# Editing a minibinder against the universal stress protein UspA

Our target was the universal stress protein UspA from Halalkaliarchaeum.

Target sequence: MIERILLPTDGSEAAESAVERAYELADKFDAELHTMYVIEIEALPTFANLDTEPVREAHKRRGDELLTEIEENAPAGVNVTKAIEEGHPESHIVDYAEEHDIDVITMGTHGREGLGRVLIGSVTERVMRESPCSVLVTPVEET

Starting minibinder: NEEEEEKFIEQARRALEELFEEYKRQFKGVKDLREKQKIIFKFLAALQKFFEDLEEGGVDFEEIKKLMNEKLEKLAEFL

Structure prediction before any mutation:
């Protein structure tokens, strides 16, 4: 039984196909949809008095806008929970899935290589290795 | 001397403005959030190097540090 789905997104075009698949699953199984955006700004400690807080705030704002748009476009009746984290995406994805008893993680790929093969992103690959649950990987449908 | 220091600071301001404009141009036509993040990270690295080069000059650069932070904030608005 699929009750909770995690959709991590980095806002790339490659991640968009995973959004549609997550909608389909959440709607079909009446599952909760958990969405996550991870701010990947390396923690540049304050070097030379450079203040990175405005950059973090801008990323938080854009990430929130992205997850809100995903929530607004979700099928009627699908409950959406949003999460914004900062750090290493694979760690946050795996930890969240454990903490929230996620049944399926839906992720995208990095697109296609010149031979028509799907290129698996490094985050997706690491999540597949470490995930406590099934990972559904959606290739980019390119025109 | 103060005159030489002021000329150096003005040159640093112009160099910083040129650096900012270079990275601002990289946002043109970019809609993908992940690609925008890469531009910001590269700008952060460029600012770090710019500041390190200024420190080797041995002059108090508080005004330039303030301007660097202002440019970083302004570029982040393109996210």
């Amino acid at each position: 039984m699929i009750e909770r789905i995690l959709l991590p997104t980095d806002g790339s075009e490659a991640a968009e196909s995973a959004v549609e698949r997550a909608y389909e699953l959440a709607d079909k199984f009446d599952a909760e949809l958990h969405t996550m955006y991870v701010i990947e700004i390396e923690a540049l400690p304050t070097f030379a008095n450079l203040d990175t807080e405005p950059v973090r705030e801008a990323h938080k704002r854009r990430g929130d806008e992205l997850l809100t748009e995903i929530e607004e476009n979700a099928p009627a009746g699908v409950n959406v929970t949003k999460a914004i984290e900062e750090g290493h995406p694979e760690s946050h994805i795996v930890d969240y899935a454990e903490e929230h008893d996620i049944d399926v993680i839906t992720m995208g790929t990095h697109g296609r290589e010149g031979l028509g093969r799907v290129l698996i992103g490094s985050v997706t690959e690491r999540v597949m290795r470490e995930s406590p649950c099934s990972v559904l990987v959606t290739p980019v449908e390119e025109t | 001397n103060e005159e030489e220091e002021e000329k150096f600071i003005e040159q640093a301001r112009r160099a910083l403005e040129e650096l900012f404009e270079e990275y601002k141009r990289q946002f043109k036509g970019v809609k993908d959030l992940r690609e925008k993040q890469k531009i910001i990270f590269k700008f952060l690295a460029a600012l770090q190097k710019f500041f390190e080069d200024l420190e080797e000059g041995g002059v108090d650069f508080e005004e330039i540090k303030k301007l660097m932070n202002e440019k970083l904030e302004k570029l982040a608005e393109f996210l």

Every structure and every effect you will meet here was predicted by computer, not measured.

## p.Phe51Ala/p.Met68Phe

With our first candidate, p.Phe51Ala/p.Met68Phe, computed binding went down. The binder's Phe51 had no steady partner, and its Met68 only grazed target Leu50. After the edits, the complex could not be placed reliably. Those faint contacts explained little, so we kept the starting design.

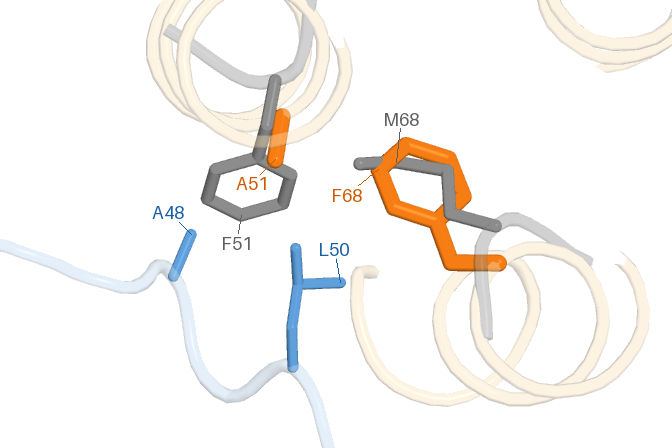
Edits p.Phe51Ala/p.Met68Phe near target Ala48 and Leu50, with old side chains gray, new ones orange and target residues blue. Here and below, any dashes link polar atoms that lie close in one sampled model; the discussion ignores those that don't recur across predictions.

## p.Phe51Ile

Next came p.Phe51Ile, and predicted affinity was essentially unchanged. Isoleucine rested against target Asn49, but the new contact brought no clear benefit, and the edit was not kept.

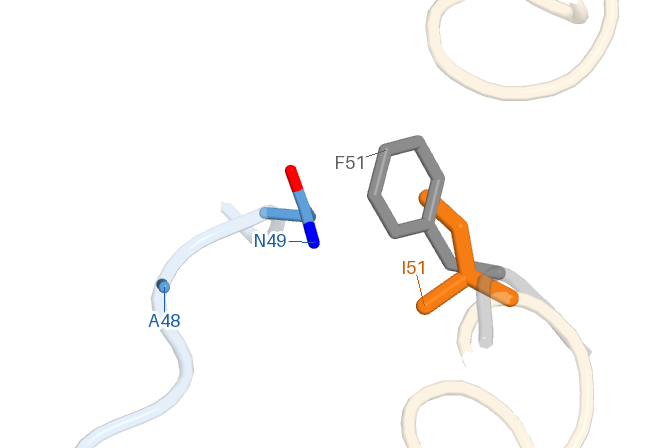
Edit p.Phe51Ile beside target Ala48 and Asn49.

## p.Phe51Tyr/p.Leu72Arg

Candidate p.Phe51Tyr/p.Leu72Arg ranked far lower and was dropped. No dependable arrangement emerged. On the binder's third helix, Leu72 had nestled against target Leu50, Thr52 and Val55. Putting a charge into that largely nonpolar patch was a plausible cause, although the tyrosine could have contributed.

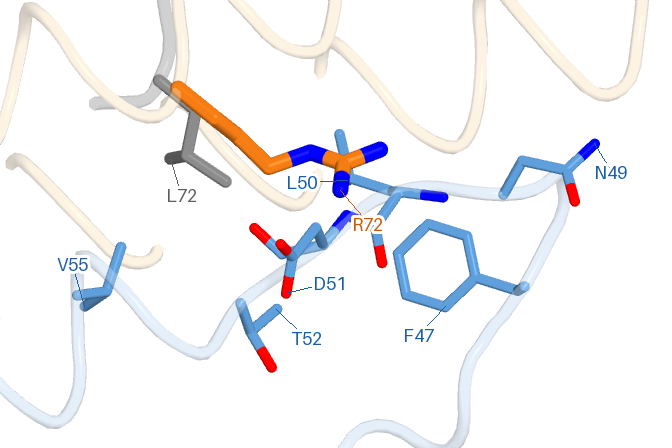
Edit p.Leu72Arg, laid onto the earlier pose, near target Leu50, Thr52 and Val55.

## p.Leu44Met

With p.Leu44Met, computed binding went up, and this became the best design so far. In the binder's second helix, Leu44 had touched the target's own Leu44. Methionine instead reached target Phe47, Leu50 and Thr52, while binder Phe51 picked up target Asn49. A longer, flexible, nonpolar side chain apparently fitted this target loop better.

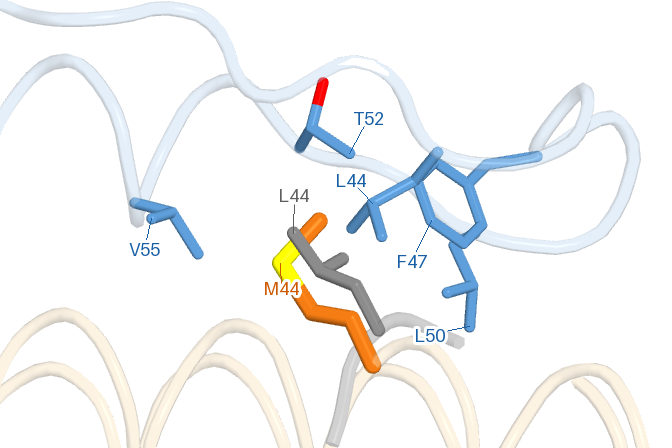
Edit p.Leu44Met among target Leu44, Phe47, Leu50 and Thr52.

## p.Leu33Tyr/p.Glu73Asp/p.Leu79Pro

Candidate p.Leu33Tyr/p.Glu73Asp/p.Leu79Pro was expected to be a much weaker binder, and we left it behind. Consider what it disturbed. Binder Leu33 had sat against target Gly11, Tyr37 and Arg62, and Glu73 against target Pro54. The binder's terminal Leu79 had touched target Ala58 and His59, with a backbone hydrogen bond to Arg62. The new complex was uncertain, and no single edit could be blamed.

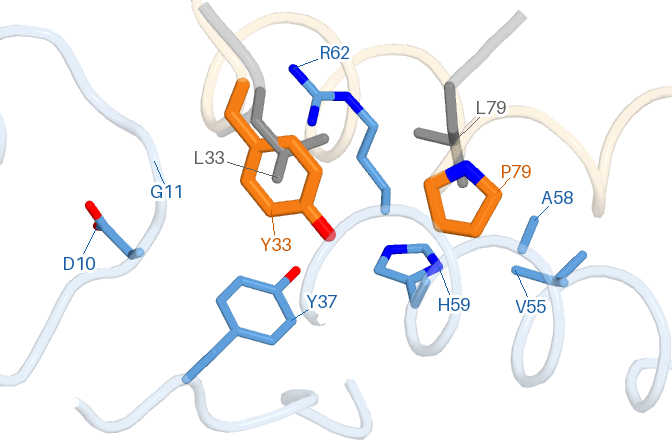
Edits p.Leu33Tyr/p.Leu79Pro, laid onto the earlier pose, near target Gly11, Tyr37, Ala58, His59 and Arg62.

## p.Gln37His/p.Leu54Val

For p.Gln37His/p.Leu54Val, predicted affinity was higher, and both edits entered the best design so far. Histidine, in the binder's second helix, preserved the glutamine's hydrogen bond to target His59 and added packing against target Glu40. Binder Arg34 also settled against target Asp10. Binder position 54 had no lasting contact either way, so the polar ring was the likelier contributor, though it was never tested alone.

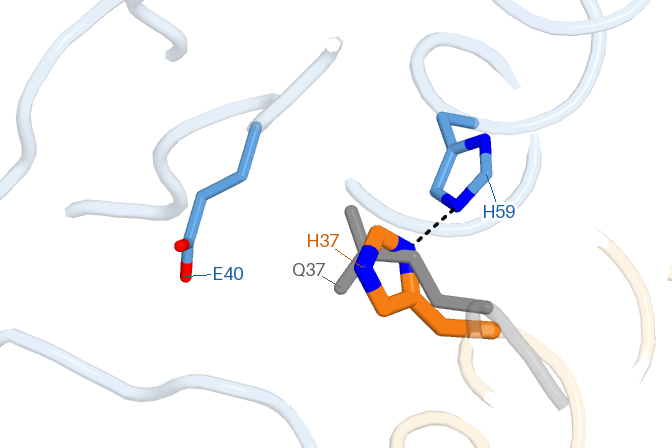
Edit p.Gln37His with target Glu40 and His59.

## p.Gly29Ala/p.Glu73Pro/p.Leu75Ala

Computed binding went down sharply with p.Gly29Ala/p.Glu73Pro/p.Leu75Ala, which was discarded. Of these binder residues, only Glu73 had a steady partner, target Pro54, and the candidate found no convincing placement. Proline cannot donate a helical backbone hydrogen bond, so it may have distorted the third helix. The other edits might also have affected the fold.

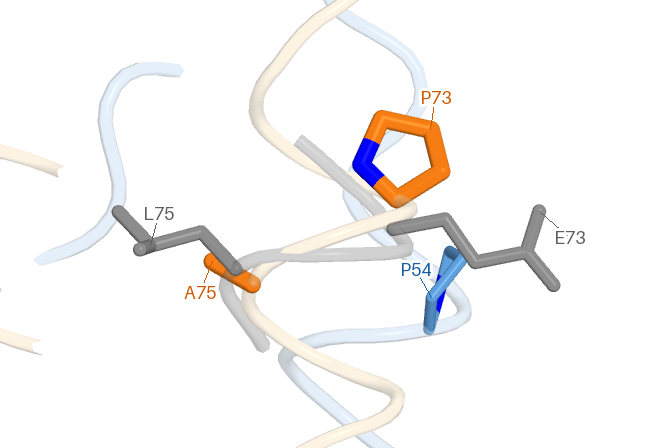
Edits p.Glu73Pro/p.Leu75Ala, with target Pro54.

## p.Arg34Gly

The single edit p.Arg34Gly ranked far lower and was not retained. Binder Arg34 had formed salt bridges with target Asp10 and Glu40 and lain against Asp10 and Ser12. Glycine held on to none of them. This acidic patch seemed to need a long, positive side chain, though glycine may also have loosened the helix.

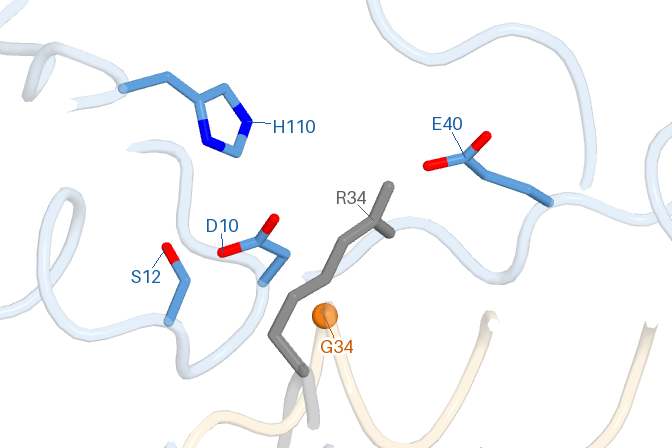
Edit p.Arg34Gly near target Asp10, Ser12 and Glu40.

## p.Asp32Asn/p.Arg34Gly/p.Ala45Thr

Predicted affinity was much lower for p.Asp32Asn/p.Arg34Gly/p.Ala45Thr, so it too was set aside. Binder Asn32 still touched target Ser12, but lost both the aspartate's hydrogen bond to the target Glu13 backbone and its like-charge clash with that residue. Binder Thr45 only brushed target Pro45 and Phe47. Above all, the salt bridges were gone again, and removing the arginine had already proved costly by itself.

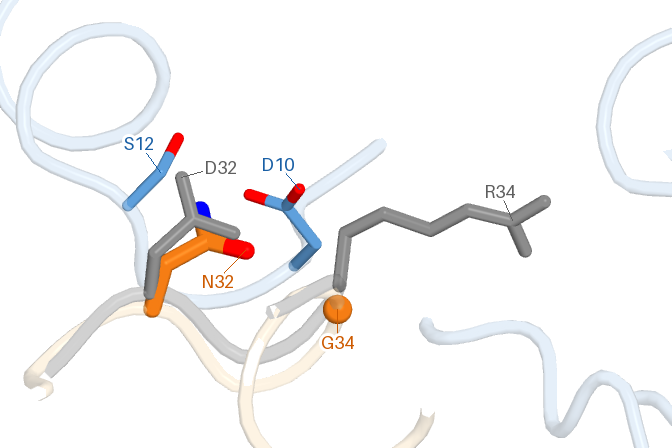
Edits p.Asp32Asn/p.Arg34Gly near target Asp10 and Ser12, with the old binder laid onto the new pose.

## p.Leu47Tyr

With p.Leu47Tyr, the design was expected to be a far weaker binder, and the leucine stayed. Both side chains, on the binder's second helix, met target Leu50, but binder His37 now lost target Glu40. Perhaps the larger, more polar ring nudged the helix, although the contacts hardly accounted for so large a drop.

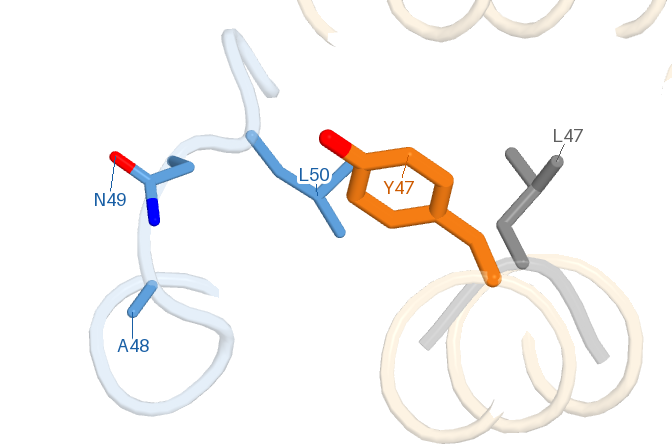
Edit p.Leu47Tyr beside target Ala48, Asn49 and Leu50.

## p.Glu77Ile

Candidate p.Glu77Ile also ranked much lower and went no further. Binder Glu77 had only skimmed target Arg61, and isoleucine found no steady partner. The binder shifted, and its His37 left target Glu40. A lost charge attraction was conceivable, but so slight a contact left the result largely unexplained.

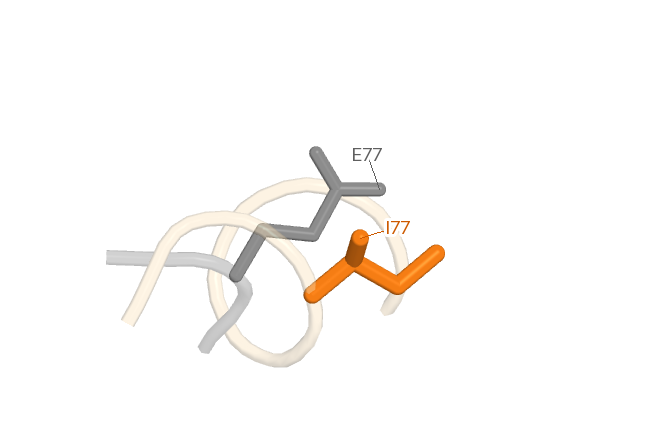
Edit p.Glu77Ile, with the old binder laid onto the new pose and no target residue close enough to draw.

## p.Leu72Tyr

For p.Leu72Tyr, computed binding went down steeply, and we kept the leucine. Tyrosine retained target Val55 but let go of Leu50. Its neighbours rearranged too: binder Ile40 lost target Val55, Met44 traded target Thr52 for Pro45, and Leu47 traded target Leu50 for Phe47. Together with the earlier arginine, this suggested a snug site suited to a modest aliphatic side chain.

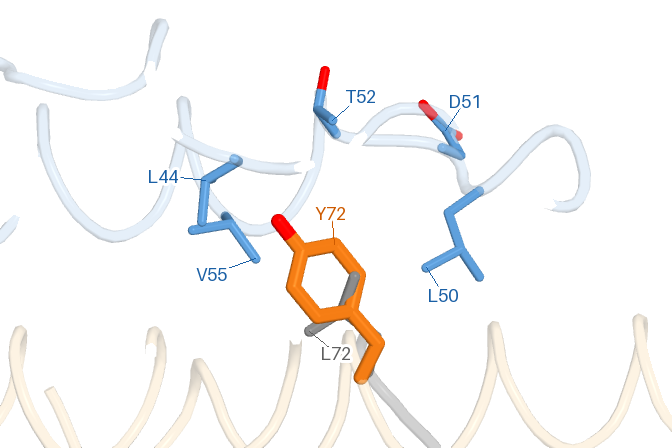
Edit p.Leu72Tyr near target Leu50, Thr52 and Val55.

## p.Phe51Arg/p.Met68Gly/p.Ala76Leu

Candidate p.Phe51Arg/p.Met68Gly/p.Ala76Leu ranked about level with the best design so far and did not replace it. Binder Arg51 added a hydrogen bond to the target Asn49 backbone and touched Leu50, while Gly68 had no steady partner. Binder Leu76 spread from target Val55 to Pro54 and Ala58. However, binder Ile40, Met44 and Lys65 lost target Val55, Thr52 and Asn49, respectively. Gains and losses may have cancelled.

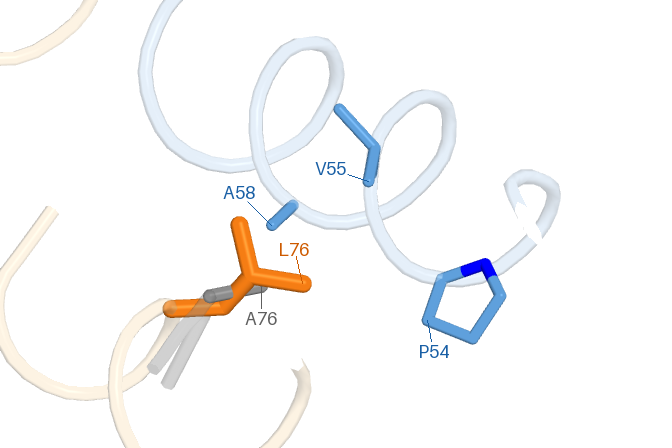
Edit p.Ala76Leu beside target Pro54, Val55 and Ala58.

## p.Leu33Arg

With p.Leu33Arg, predicted affinity was far lower, and the edit was dropped. Binder Leu33 had lain against target Gly11, Tyr37 and Arg62, with its backbone hydrogen-bonded to that of Gly11. The arginine candidate had no trustworthy placement. A positive charge beside target Arg62 could be repelled, and the site may simply have preferred leucine's compact shape.

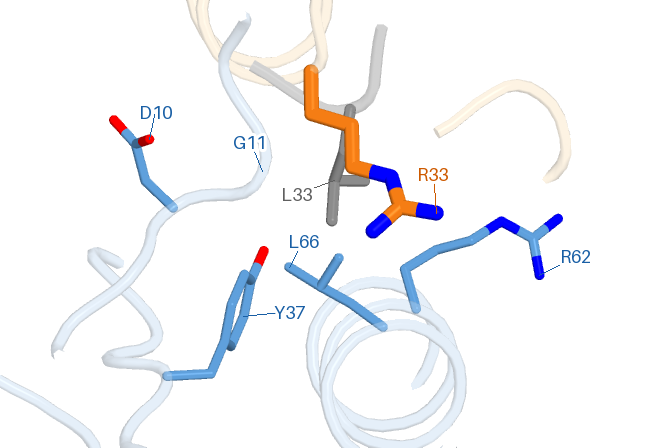
Edit p.Leu33Arg near target Gly11, Tyr37 and Arg62.

## p.Glu73Pro/p.Leu79Ile

Candidate p.Glu73Pro/p.Leu79Ile was expected to be a much weaker binder and was not adopted. The original residues had met target Pro54, Ala58, His59 and Arg62, but now the whole complex was uncertain. Proline within the binder's third helix was again a suspect, though this pair could not separate the effects.

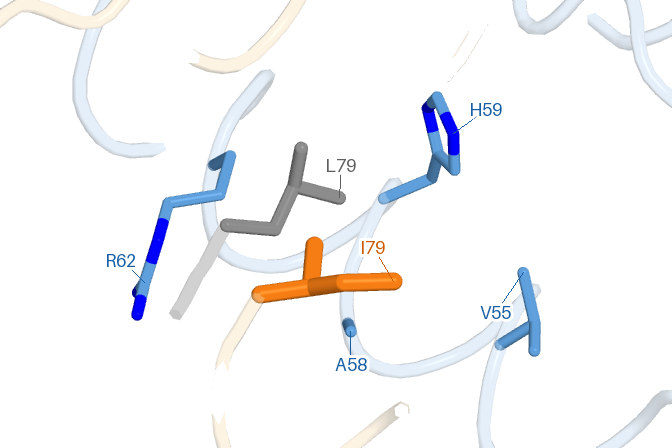
Edit p.Leu79Ile near target Ala58, His59 and Arg62.

## p.Asp32Asn/p.Ala45Thr/p.Leu79Ile

With p.Asp32Asn/p.Ala45Thr/p.Leu79Ile, computed binding went up, giving a new best design so far. Binder Asn32 gave up the hydrogen bond to target Glu13 but removed a negative charge beside it. Binder Thr45, like the alanine, only grazed target Phe47. Binder Ile79 lost target His59 while keeping Ala58 and the backbone bond to Arg62. Elsewhere, binder Ala76 gained target Pro54, while Leu33 and His37 lost target Gly11 and Glu40.

Relief of repulsion may have helped, but no edit was isolated. All three had appeared in lower-ranked candidates, which pointed further toward p.Arg34Gly and p.Glu73Pro as the trouble there.

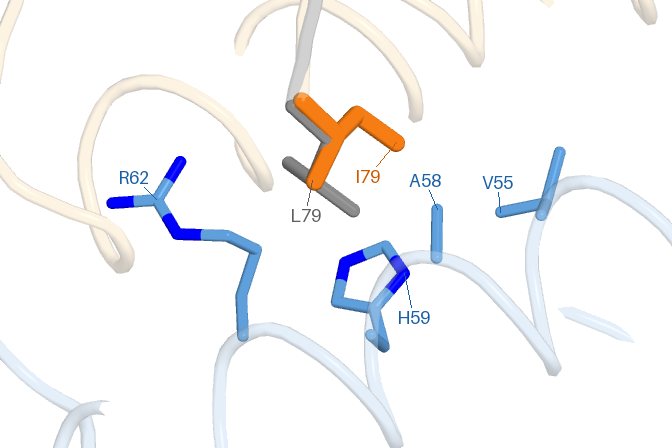
Edit p.Leu79Ile beside target Val55, Ala58, His59 and Arg62.

## p.Gln48Ser/p.Glu52Asn/p.Met68Ala

Candidate p.Gln48Ser/p.Glu52Asn/p.Met68Ala ranked higher and took over as the best design so far. Binder Gln48 had leaned on target Phe47, whereas the shorter serine hydrogen-bonded to the backbone of target Thr46. Neither Asn52 nor Ala68 held a steady contact. Binder His37 regained target Glu40, and Phe61 reached target Asn49. Smaller side chains may have let the target loop settle, but the credit belonged to the set.

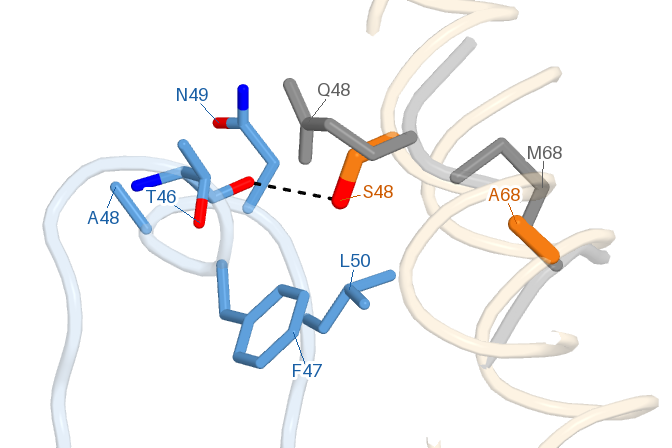
Edits p.Gln48Ser/p.Met68Ala beside target Thr46, Phe47, Asn49 and Leu50.

## p.Leu33Met/p.Asn69Trp/p.Ile79Trp

Predicted affinity was much lower with p.Leu33Met/p.Asn69Trp/p.Ile79Trp, which gave no reliable complex and was not kept. Binder Asn69 had hydrogen-bonded to the backbone of target Asn49 and Asp51, a job poorly suited to bulky tryptophan. The other edits disturbed binder Leu33, against target Tyr37 and Arg62, and Ile79, against target Ala58. Any of them could have mattered.

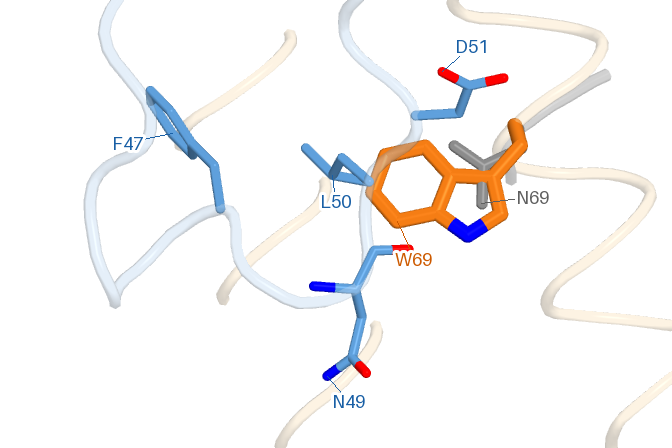
Edit p.Asn69Trp, laid onto the earlier pose, near target Asn49, Leu50 and Asp51.

## The edits carried forward

The overall best design combined p.Asp32Asn/p.Gln37His/p.Leu44Met/p.Ala45Thr/p.Gln48Ser/p.Glu52Asn/p.Leu54Val/p.Met68Ala/p.Leu79Ile. It ranked far higher than the start, and its interface was predicted with confidence.

Final sequence: NEEEEEKFIEQARRALEELFEEYKRQFKGVKNLREKHKIIFKFMTALSKFFNDVEEGGVDFEEIKKLANEKLEKLAEFI

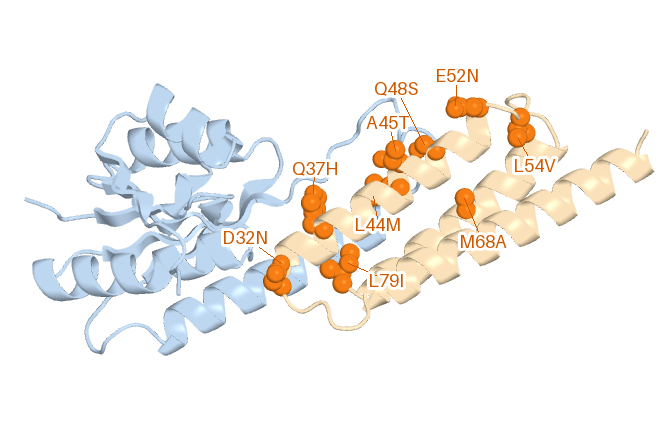
The final complex, with the target pale blue, the binder pale orange and side chains that differ from the start as orange spheres.

## What the predictions favored

So what did this target want? The predictions favored nonpolar side chains over target Phe47, Leu50 and Val55: flexible methionine at binder position 44 and leucines at 47 and 72, alongside Ile40 and Ala76. They also favored binder Leu33 against target Tyr37 and Arg62, and Arg34 bridging the acidic target pair Asp10 and Glu40.

Support for the other polar contacts was less direct, since it came from combined edits. The best design used binder His37 against target His59 and Glu40, Ser48 and Asn69 against the target loop's backbone, and neutral Asn32 near target Glu13. Binder position 51 tolerated some variety, and position 79 accepted leucine or isoleucine.

The predictions argued against stripping away binder Arg34, placing arginine at 33, putting tyrosine at 47 or 72 and, less directly, inserting proline at 73. They also favored keeping Glu77, for reasons its contacts did not reveal.